# Mutating a nanobody against IagB, one trial at a time

The target was IagB, a type III secretion system invasion protein from Pseudomonadota.

Target sequence: MRRWLFLLVLLSQSALANCWDRAAHYYHVDPWLLYAIAHVESGMNPYAVGQNSDGTRDVGLMQINSSHFPALKRQGIDEYRLTMEPCTSVMVGASILSDMIKVYGNNWEAVGAYNAGLKPENFPRRMVYARKVWRQYQQIKQRAHERAPG

Starting nanobody sequence: QVQLVESGGGLAQAGGSLRLSCAASGRIDDGIIMAWFRQPPGKEREFVAAGYWSGPTTYYADSVKGRFTISRDNAKNTVYLQMNSLKPEDTAVYYCAAFDTDLLNAPGELVYWGQGTQVTVSS

In silico complex, binder last:
Amino acid sequence: MRRWLFLLVLLSQSALANCWDRAAHYYHVDPWLLYAIAHVESGMNPYAVGQNSDGTRDVGLMQINSSHFPALKRQGIDEYRLTMEPCTSVMVGASILSDMIKVYGNNWEAVGAYNAGLKPENFPRRMVYARKVWRQYQQIKQRAHERAPG
Amino acid sequence: QVQLVESGGGLAQAGGSLRLSCAASGRIDDGIIMAWFRQPPGKEREFVAAGYWSGPTTYYADSVKGRFTISRDNAKNTVYLQMNSLKPEDTAVYYCAAFDTDLLNAPGELVYWGQGTQVTVSS
């Protein structure tokens, strides 16, 4: 009886892997990096909406830019799902980060491009954003280390 | 882990040229981006140019495109900024910076700065 309950708890945990781990595994990105991006983008608020000067907006936990919405709608992902389904926001955010990594390599400029895009003149904006994520990433890793003494 | 020393600043006339140098000491890895920033009098520091230590990728601010060129000499651990067609608005303290972009960064900083060198362009 108790051995089966222990096995069911272990199976439940592995069968219910969180959105961060699923998205990170699917897109081959660091799950701690996705979590750090969410902190910088929305403060972990799945209902966040930001306005941009070019008339676009950023929506949800991962602040998905409205320029992506036509393509996402063809995949059955609308703005409502991006706000009401945080895992959908994480999955879409991981896809965007993966695309930046294909352009820049697995580095902090790719992370910067998640926010500042690909224009050459935006290099300094990419690095400003990358530094914000880097600070969060270091904090997250620090807290994980303190909880799991080696 | 990277120390940066700028040189080559000074006085120039409008339309003239200067070449800034930034000597790097310490370990310079393939993931390093070398950059030039400047701080005009009473203004915030602004981007000028950047280039990867390894490879041809370079970036320029719109205000300096076609006039300024970033280059490097890997054997001397030195990056350069060639400034042509100088204008009075190019007057600033020019800073060299090194960005360590590798996601597996050792304990340290994402960016390292030099001390700066003054460039003054008279009309």

Every structure and binding effect described here was computed, not measured. Numbering runs sequentially along each chain, without an antibody scheme, and all mutations are in the binder.

The site was mostly helical. Target F123 lay against binder I33 in CDR1, framework F47, A50 and Y59 in CDR2, and F99 in CDR3. Binder Y52 and Y59 hydrogen-bonded to target E109. CDR3 also reached the target's N106–N107 loop, W108, and the helix carrying A130, R131 and W134.

Each trial was compared with the parent sequence, meaning the best design up to that point.

## Trial 1: E109R, L110W, V111I

Together, E109R, L110W and V111I were computed to be unfavorable. Binder L110 had rested against target W108, A130, R131 and W134, and tryptophan reached the same residues. Its mutated neighbors lost their light contact with target R131. Replacing an acid with a base near that arginine may have contributed, although the three effects could not be separated.

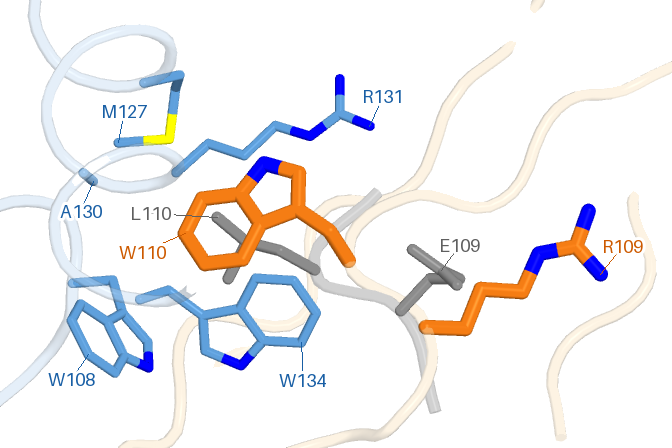
L110W and E109R near target W108, A130, R131 and W134, with old side chains in gray, new ones in orange and target residues in blue. In every panel, a dashed line is a polar contact in that particular model; the text counts only contacts that most of the models share.

## Trial 2: E109F

E109F alone gave a large predicted loss. The binder's glutamate had only grazed target R131 and W134, yet with phenylalanine the nanobody could not be placed reliably. Such light contacts hardly explain the result, though a negative charge near R131 may have been useful.

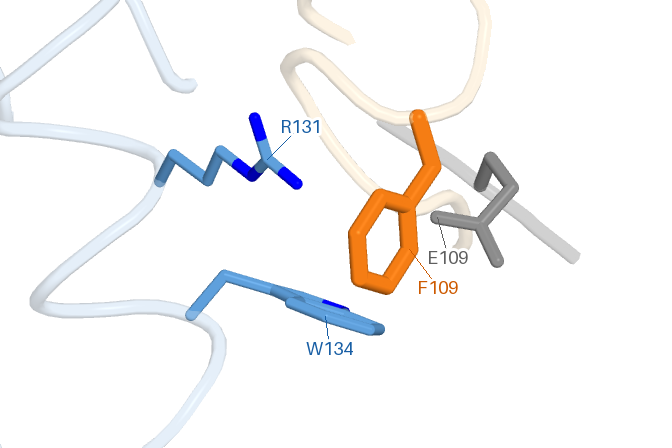
Binder E109F beside target R131 and W134.

## Trial 3: F99L, T101D, L110F

The predicted effect of F99L, T101D and L110F was strongly negative, and no dependable complex emerged. Binder F99 had covered target F123 and M127, while T101 made a backbone-to-backbone hydrogen bond with target W108, which L110 also touched. All three were interface residues, so any could have been responsible.

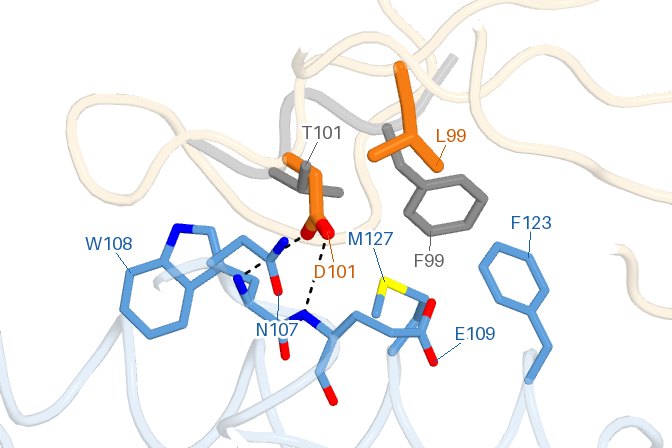
T101D and F99L with target N107, W108, E109, F123 and M127.

## Trial 4: Y52Q, D102L, G108I

Combining Y52Q, D102L and G108I was expected to hurt badly, and left the binding geometry uncertain. Binder Y52 had both leaned on target E109 and hydrogen-bonded to it. Glutamine can donate a hydrogen bond but lacks the ring and its reach. Binder D102 and G108 had only skimmed the target, though changing them could have altered CDR3's shape.

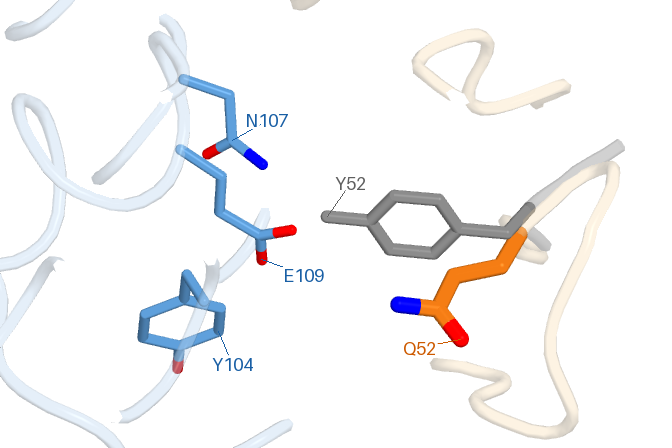
Y52Q near target Y104, N107 and E109.

## Trial 5: I33F

I33F was computed to be highly unfavorable. The isoleucine had been one of the side chains surrounding target F123. A bulkier ring may have overcrowded that pocket, but there was no trustworthy structure of the mutant complex to confirm it.

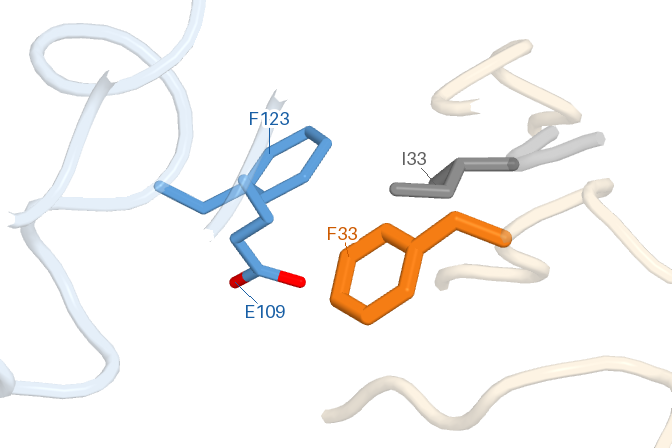
I33F beside target E109 and F123.

## Trial 6: Y52H, D102F, V111W

A large predicted loss followed Y52H, D102F and V111W, with no convincing binding mode. Histidine is shorter than tyrosine and may have fallen short of target E109. The other mutations put large rings where the binder had only brushed target W108 and R131, so crowding was also possible.

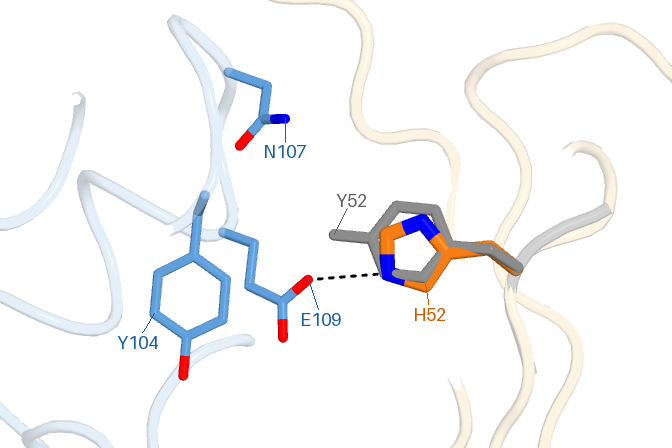
Y52H with target Y104, N107 and E109.

## Trial 7: F99Y

F99Y produced a predicted gain and was carried into the parent sequence. Tyrosine kept the ring's packing against target F123 and M127, while elsewhere binder L103 picked up target L33. The added hydroxyl had no evident hydrogen-bond partner on the target, so the contacts explained the gain only in part.

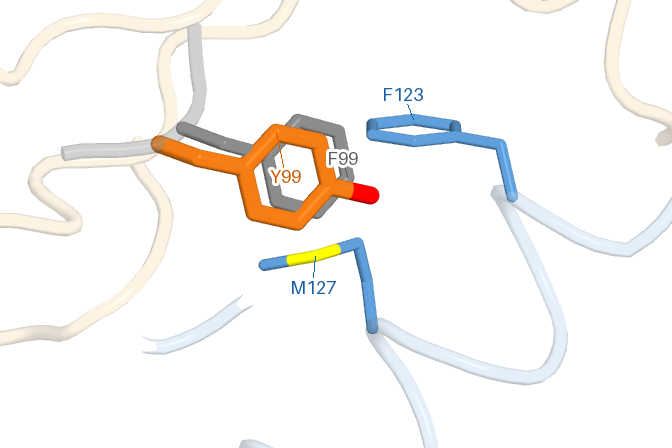
F99Y against target F123 and M127.

## Trial 8: Y52F, Y59W, L104F

Y52F, Y59W and L104F had a strongly negative predicted effect, leaving the nanobody without a reliable placement. The CDR2 mutations removed the hydroxyls that had bonded to target E109, and enlarged the ring beside target P120 and F123. Either was a plausible cause, though L104F, at the fringe near target N106, could not be excluded.

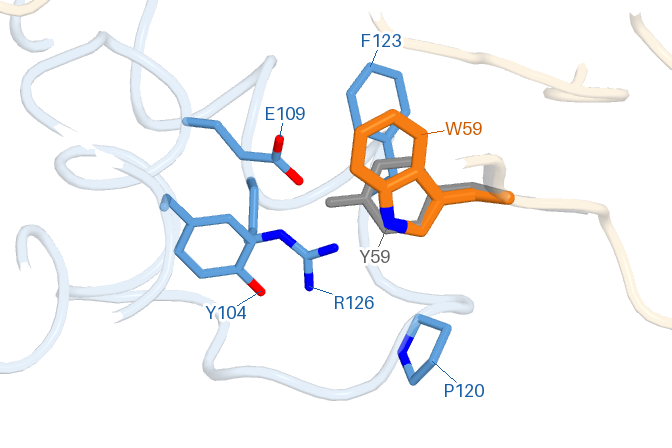
Y59W, with the variant overlaid on the earlier design's pose, near target Y104, E109, P120 and F123.

## Trial 9: Y59F

On its own, Y59F was expected to hurt greatly, and no credible complex was obtained. Binder Y59 had packed against target E109, P120 and F123 while hydrogen-bonding to that glutamate. Phenylalanine lacks only the hydroxyl, which suggests that the hydrogen bond mattered.

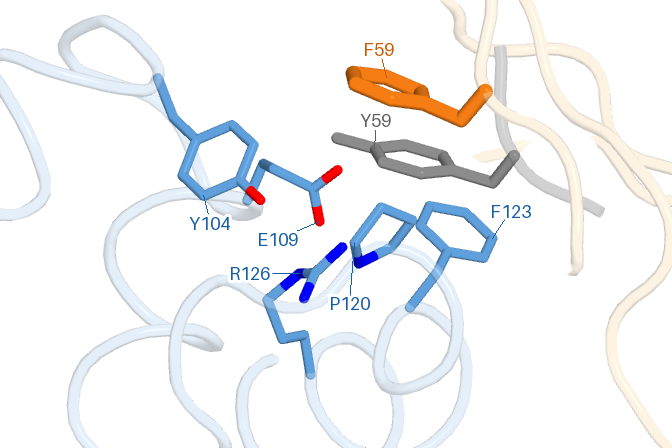
Y59F among target Y104, E109, P120, F123 and R126.

## Trial 10: L104Q

L104Q was computed to be roughly neutral and was not kept. Glutamine gave up the leucine's faint contact with target N106. Elsewhere, the binder's framework gained packing against target P124 and E121, although binder D62 came near the like-charged E121. CDR3 lost contacts with target L33, W108 and A130. These shifts may have offset one another.

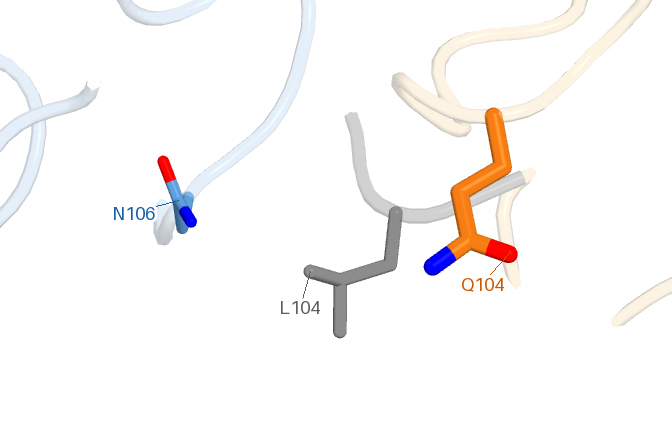
L104Q beside target N106.

## Trial 11: Y99V

Y99V brought a large predicted loss, and the bound arrangement became unclear. Both phenylalanine and tyrosine here had spanned target F123 and M127. Short, branched valine probably could not cover the same hydrophobic surface.

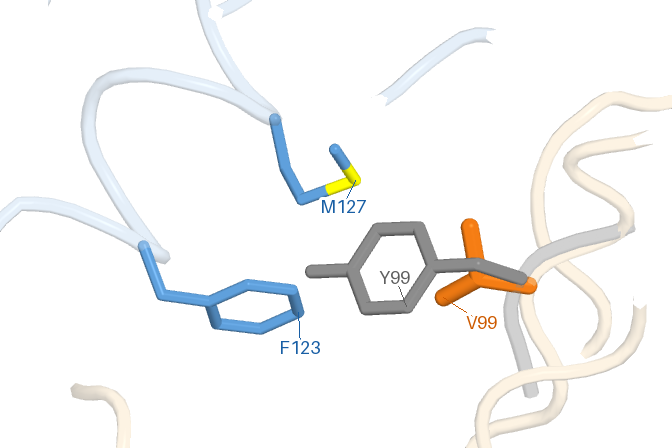
Y99V near target F123 and M127.

## Trial 12: Y52F, D102L, E109R

The set Y52F, D102L and E109R was computed to be very unfavorable and gave no dependable binding geometry. Y52F removed a hydrogen-bond donor to target E109. The other mutations stripped acids from CDR3 and put a positive charge at a position near target R131. No single cause was isolated.

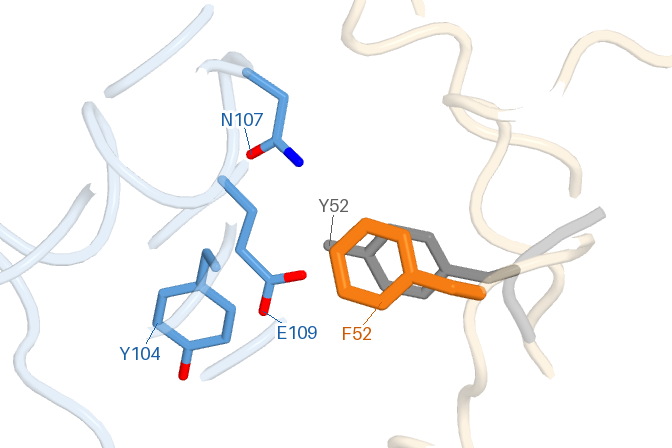
Y52F beside target Y104, N107 and E109.

## Trial 13: S54N, D100P, P107E

With S54N, D100P and P107E, predicted binding was essentially unchanged, so the parent sequence stayed. Binder position 54 still had no lasting target contact, position 100 still grazed target W108, and position 107 lost its slight touch on W134. Binder A106 gained a backbone hydrogen bond to target Q138, and binder V111 settled against R131, without a net benefit.

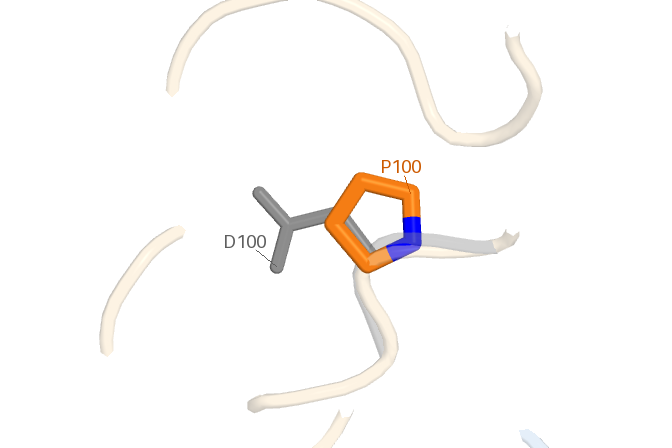
D100P, with no target residue close enough to be drawn.

## Trial 14: A50P, P107A, V111L

The predicted effect of A50P, P107A and V111L was sharply negative, with no well-defined complex. Binder A50 had sat against target F123, whereas the other two residues were peripheral. Proline restricts the backbone and removes its amide hydrogen, so it may have distorted the strand beneath F123, but it was not tested alone.

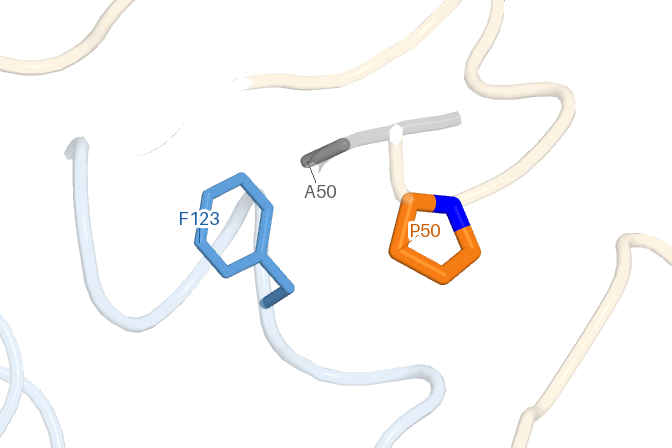
A50P next to target F123.

## Trial 15: L103I, P107E, G108E

L103I, P107E and G108E were computed to be favorable, and all three entered the parent sequence. Binder I103 kept the leucine's contacts with target N106, N107 and W108 but traded target L33 for Y137. The new glutamates only brushed target Q138 and W134. Isoleucine's branching may have suited this patch better, though the gain belonged to the set.

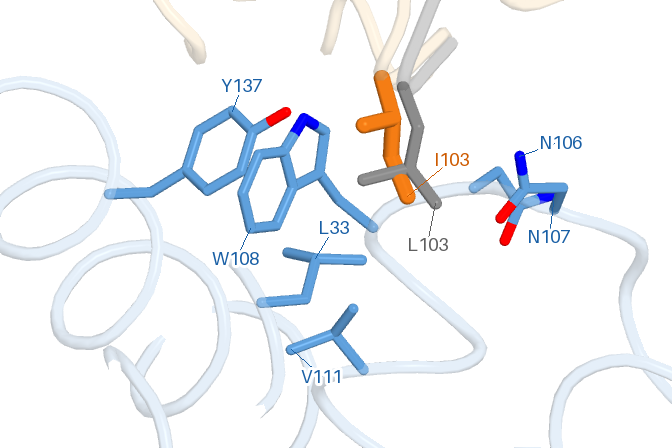
L103I among target L33, N106, N107, W108 and Y137.

## Trial 16: Y59F, E108M, L110F

Y59F, E108M and L110F added up to a predicted loss. Packing actually spread, with binder F59 reaching target Y104 and F110 reaching M127, while binder M108 stayed marginal at target W134. However, the hydrogen bond from position 59 to target E109 disappeared. In light of trial 9, that may have outweighed the extra packing.

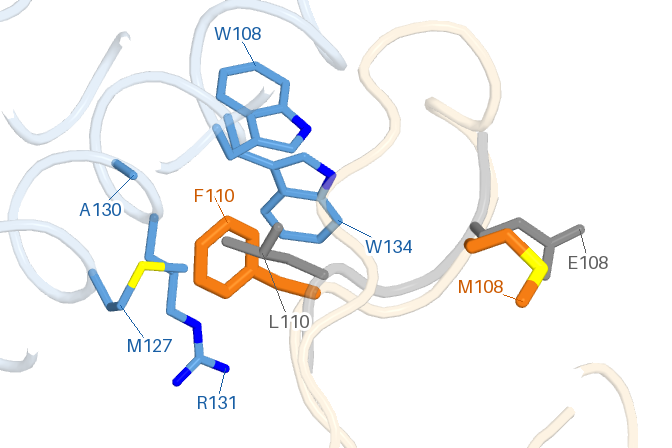
L110F and E108M with target W108, M127, A130, R131 and W134.

## Trial 17: G31S, P56S, V111E

G31S, P56S and V111E were expected to help, and this variant became the parent sequence. Binder V111 had scarcely reached target R131, but glutamate lay along the arginine and formed a salt bridge with it. Positions 31 and 56 made no stable target contact before or after. The charge pair was thus the likeliest explanation, though the serines could have acted indirectly.

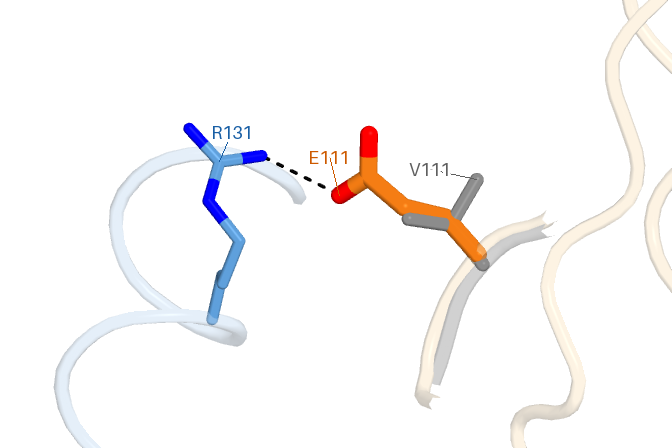
Binder V111E beside target R131.

## Trial 18: Y59F

In the updated parent sequence, Y59F had a negative predicted effect. The loss was milder than in trial 9, and the ring still lay against target E109, P120 and F123. Only the hydrogen bond was missing from its contacts, supporting the inference that the target's carboxylate needed a polar partner here.

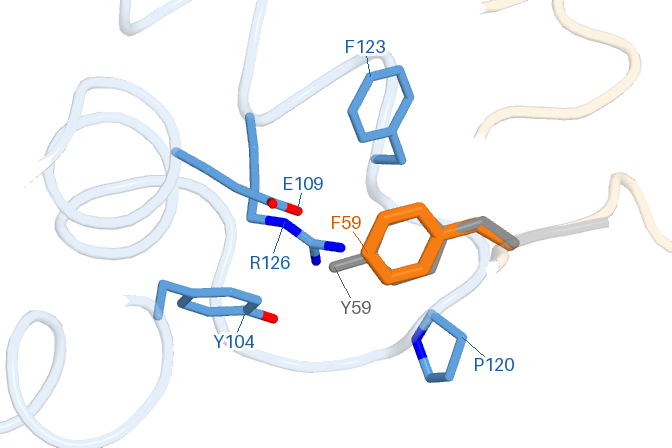
Y59F with target Y104, E109, P120, F123 and R126.

## The final design

The best design came from trial 17 and showed a large predicted gain over the start. It carried G31S, P56S, F99Y, L103I, P107E, G108E and V111E, and its interface was modelled with confidence.

Final sequence: QVQLVESGGGLAQAGGSLRLSCAASGRIDDSIIMAWFRQPPGKEREFVAAGYWSGSTTYYADSVKGRFTISRDNAKNTVYLQMNSLKPEDTAVYYCAAYDTDILNAEEELEYWGQGTQVTVSS

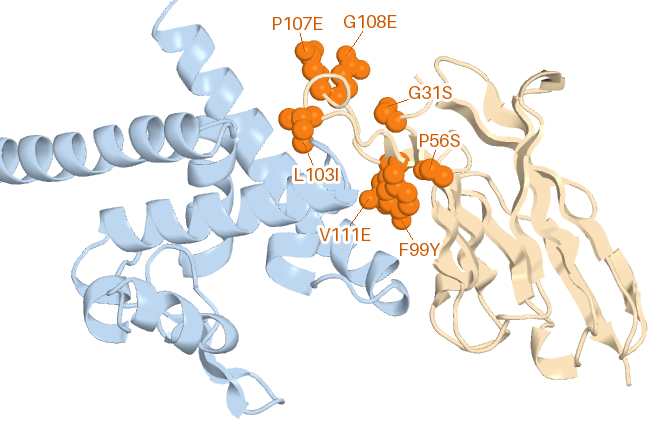
The whole final complex, with the target in pale blue, the binder in pale orange and side chains that differ from the start as orange spheres.

## What IagB wants from a binder

The predictions favor a close hydrophobic fit around target F123, built from binder I33, F47, A50, Y59 and an aromatic residue at 99, preferably tyrosine. Enlarging position 33 to phenylalanine or shrinking 99 to valine is expected to hurt badly.

They also favor hydrogen-bond donors for target E109. The evidence is strongest for the hydroxyl of binder Y59. Binder Y52, which also bonded to target N107 in the final model, looks worth keeping, although it was only changed alongside other residues.

In CDR3, the favored design placed aliphatic I103 and L110 against target W108 and its surroundings, with backbone hydrogen bonds from binder T101 to target W108 and from binder A106 to target W134 and Q138. Near target R131, the predictions favor acids, with binder E109 close by and E111 forming the salt bridge.

Phenylalanine at binder 109 is best avoided. Arginine there, aromatic rings at 110 and proline at 50 also accompanied predicted losses, though only in combinations. Extra hydrophobic contact at the expense of the hydrogen bonding to target E109 is expected to be a poor trade.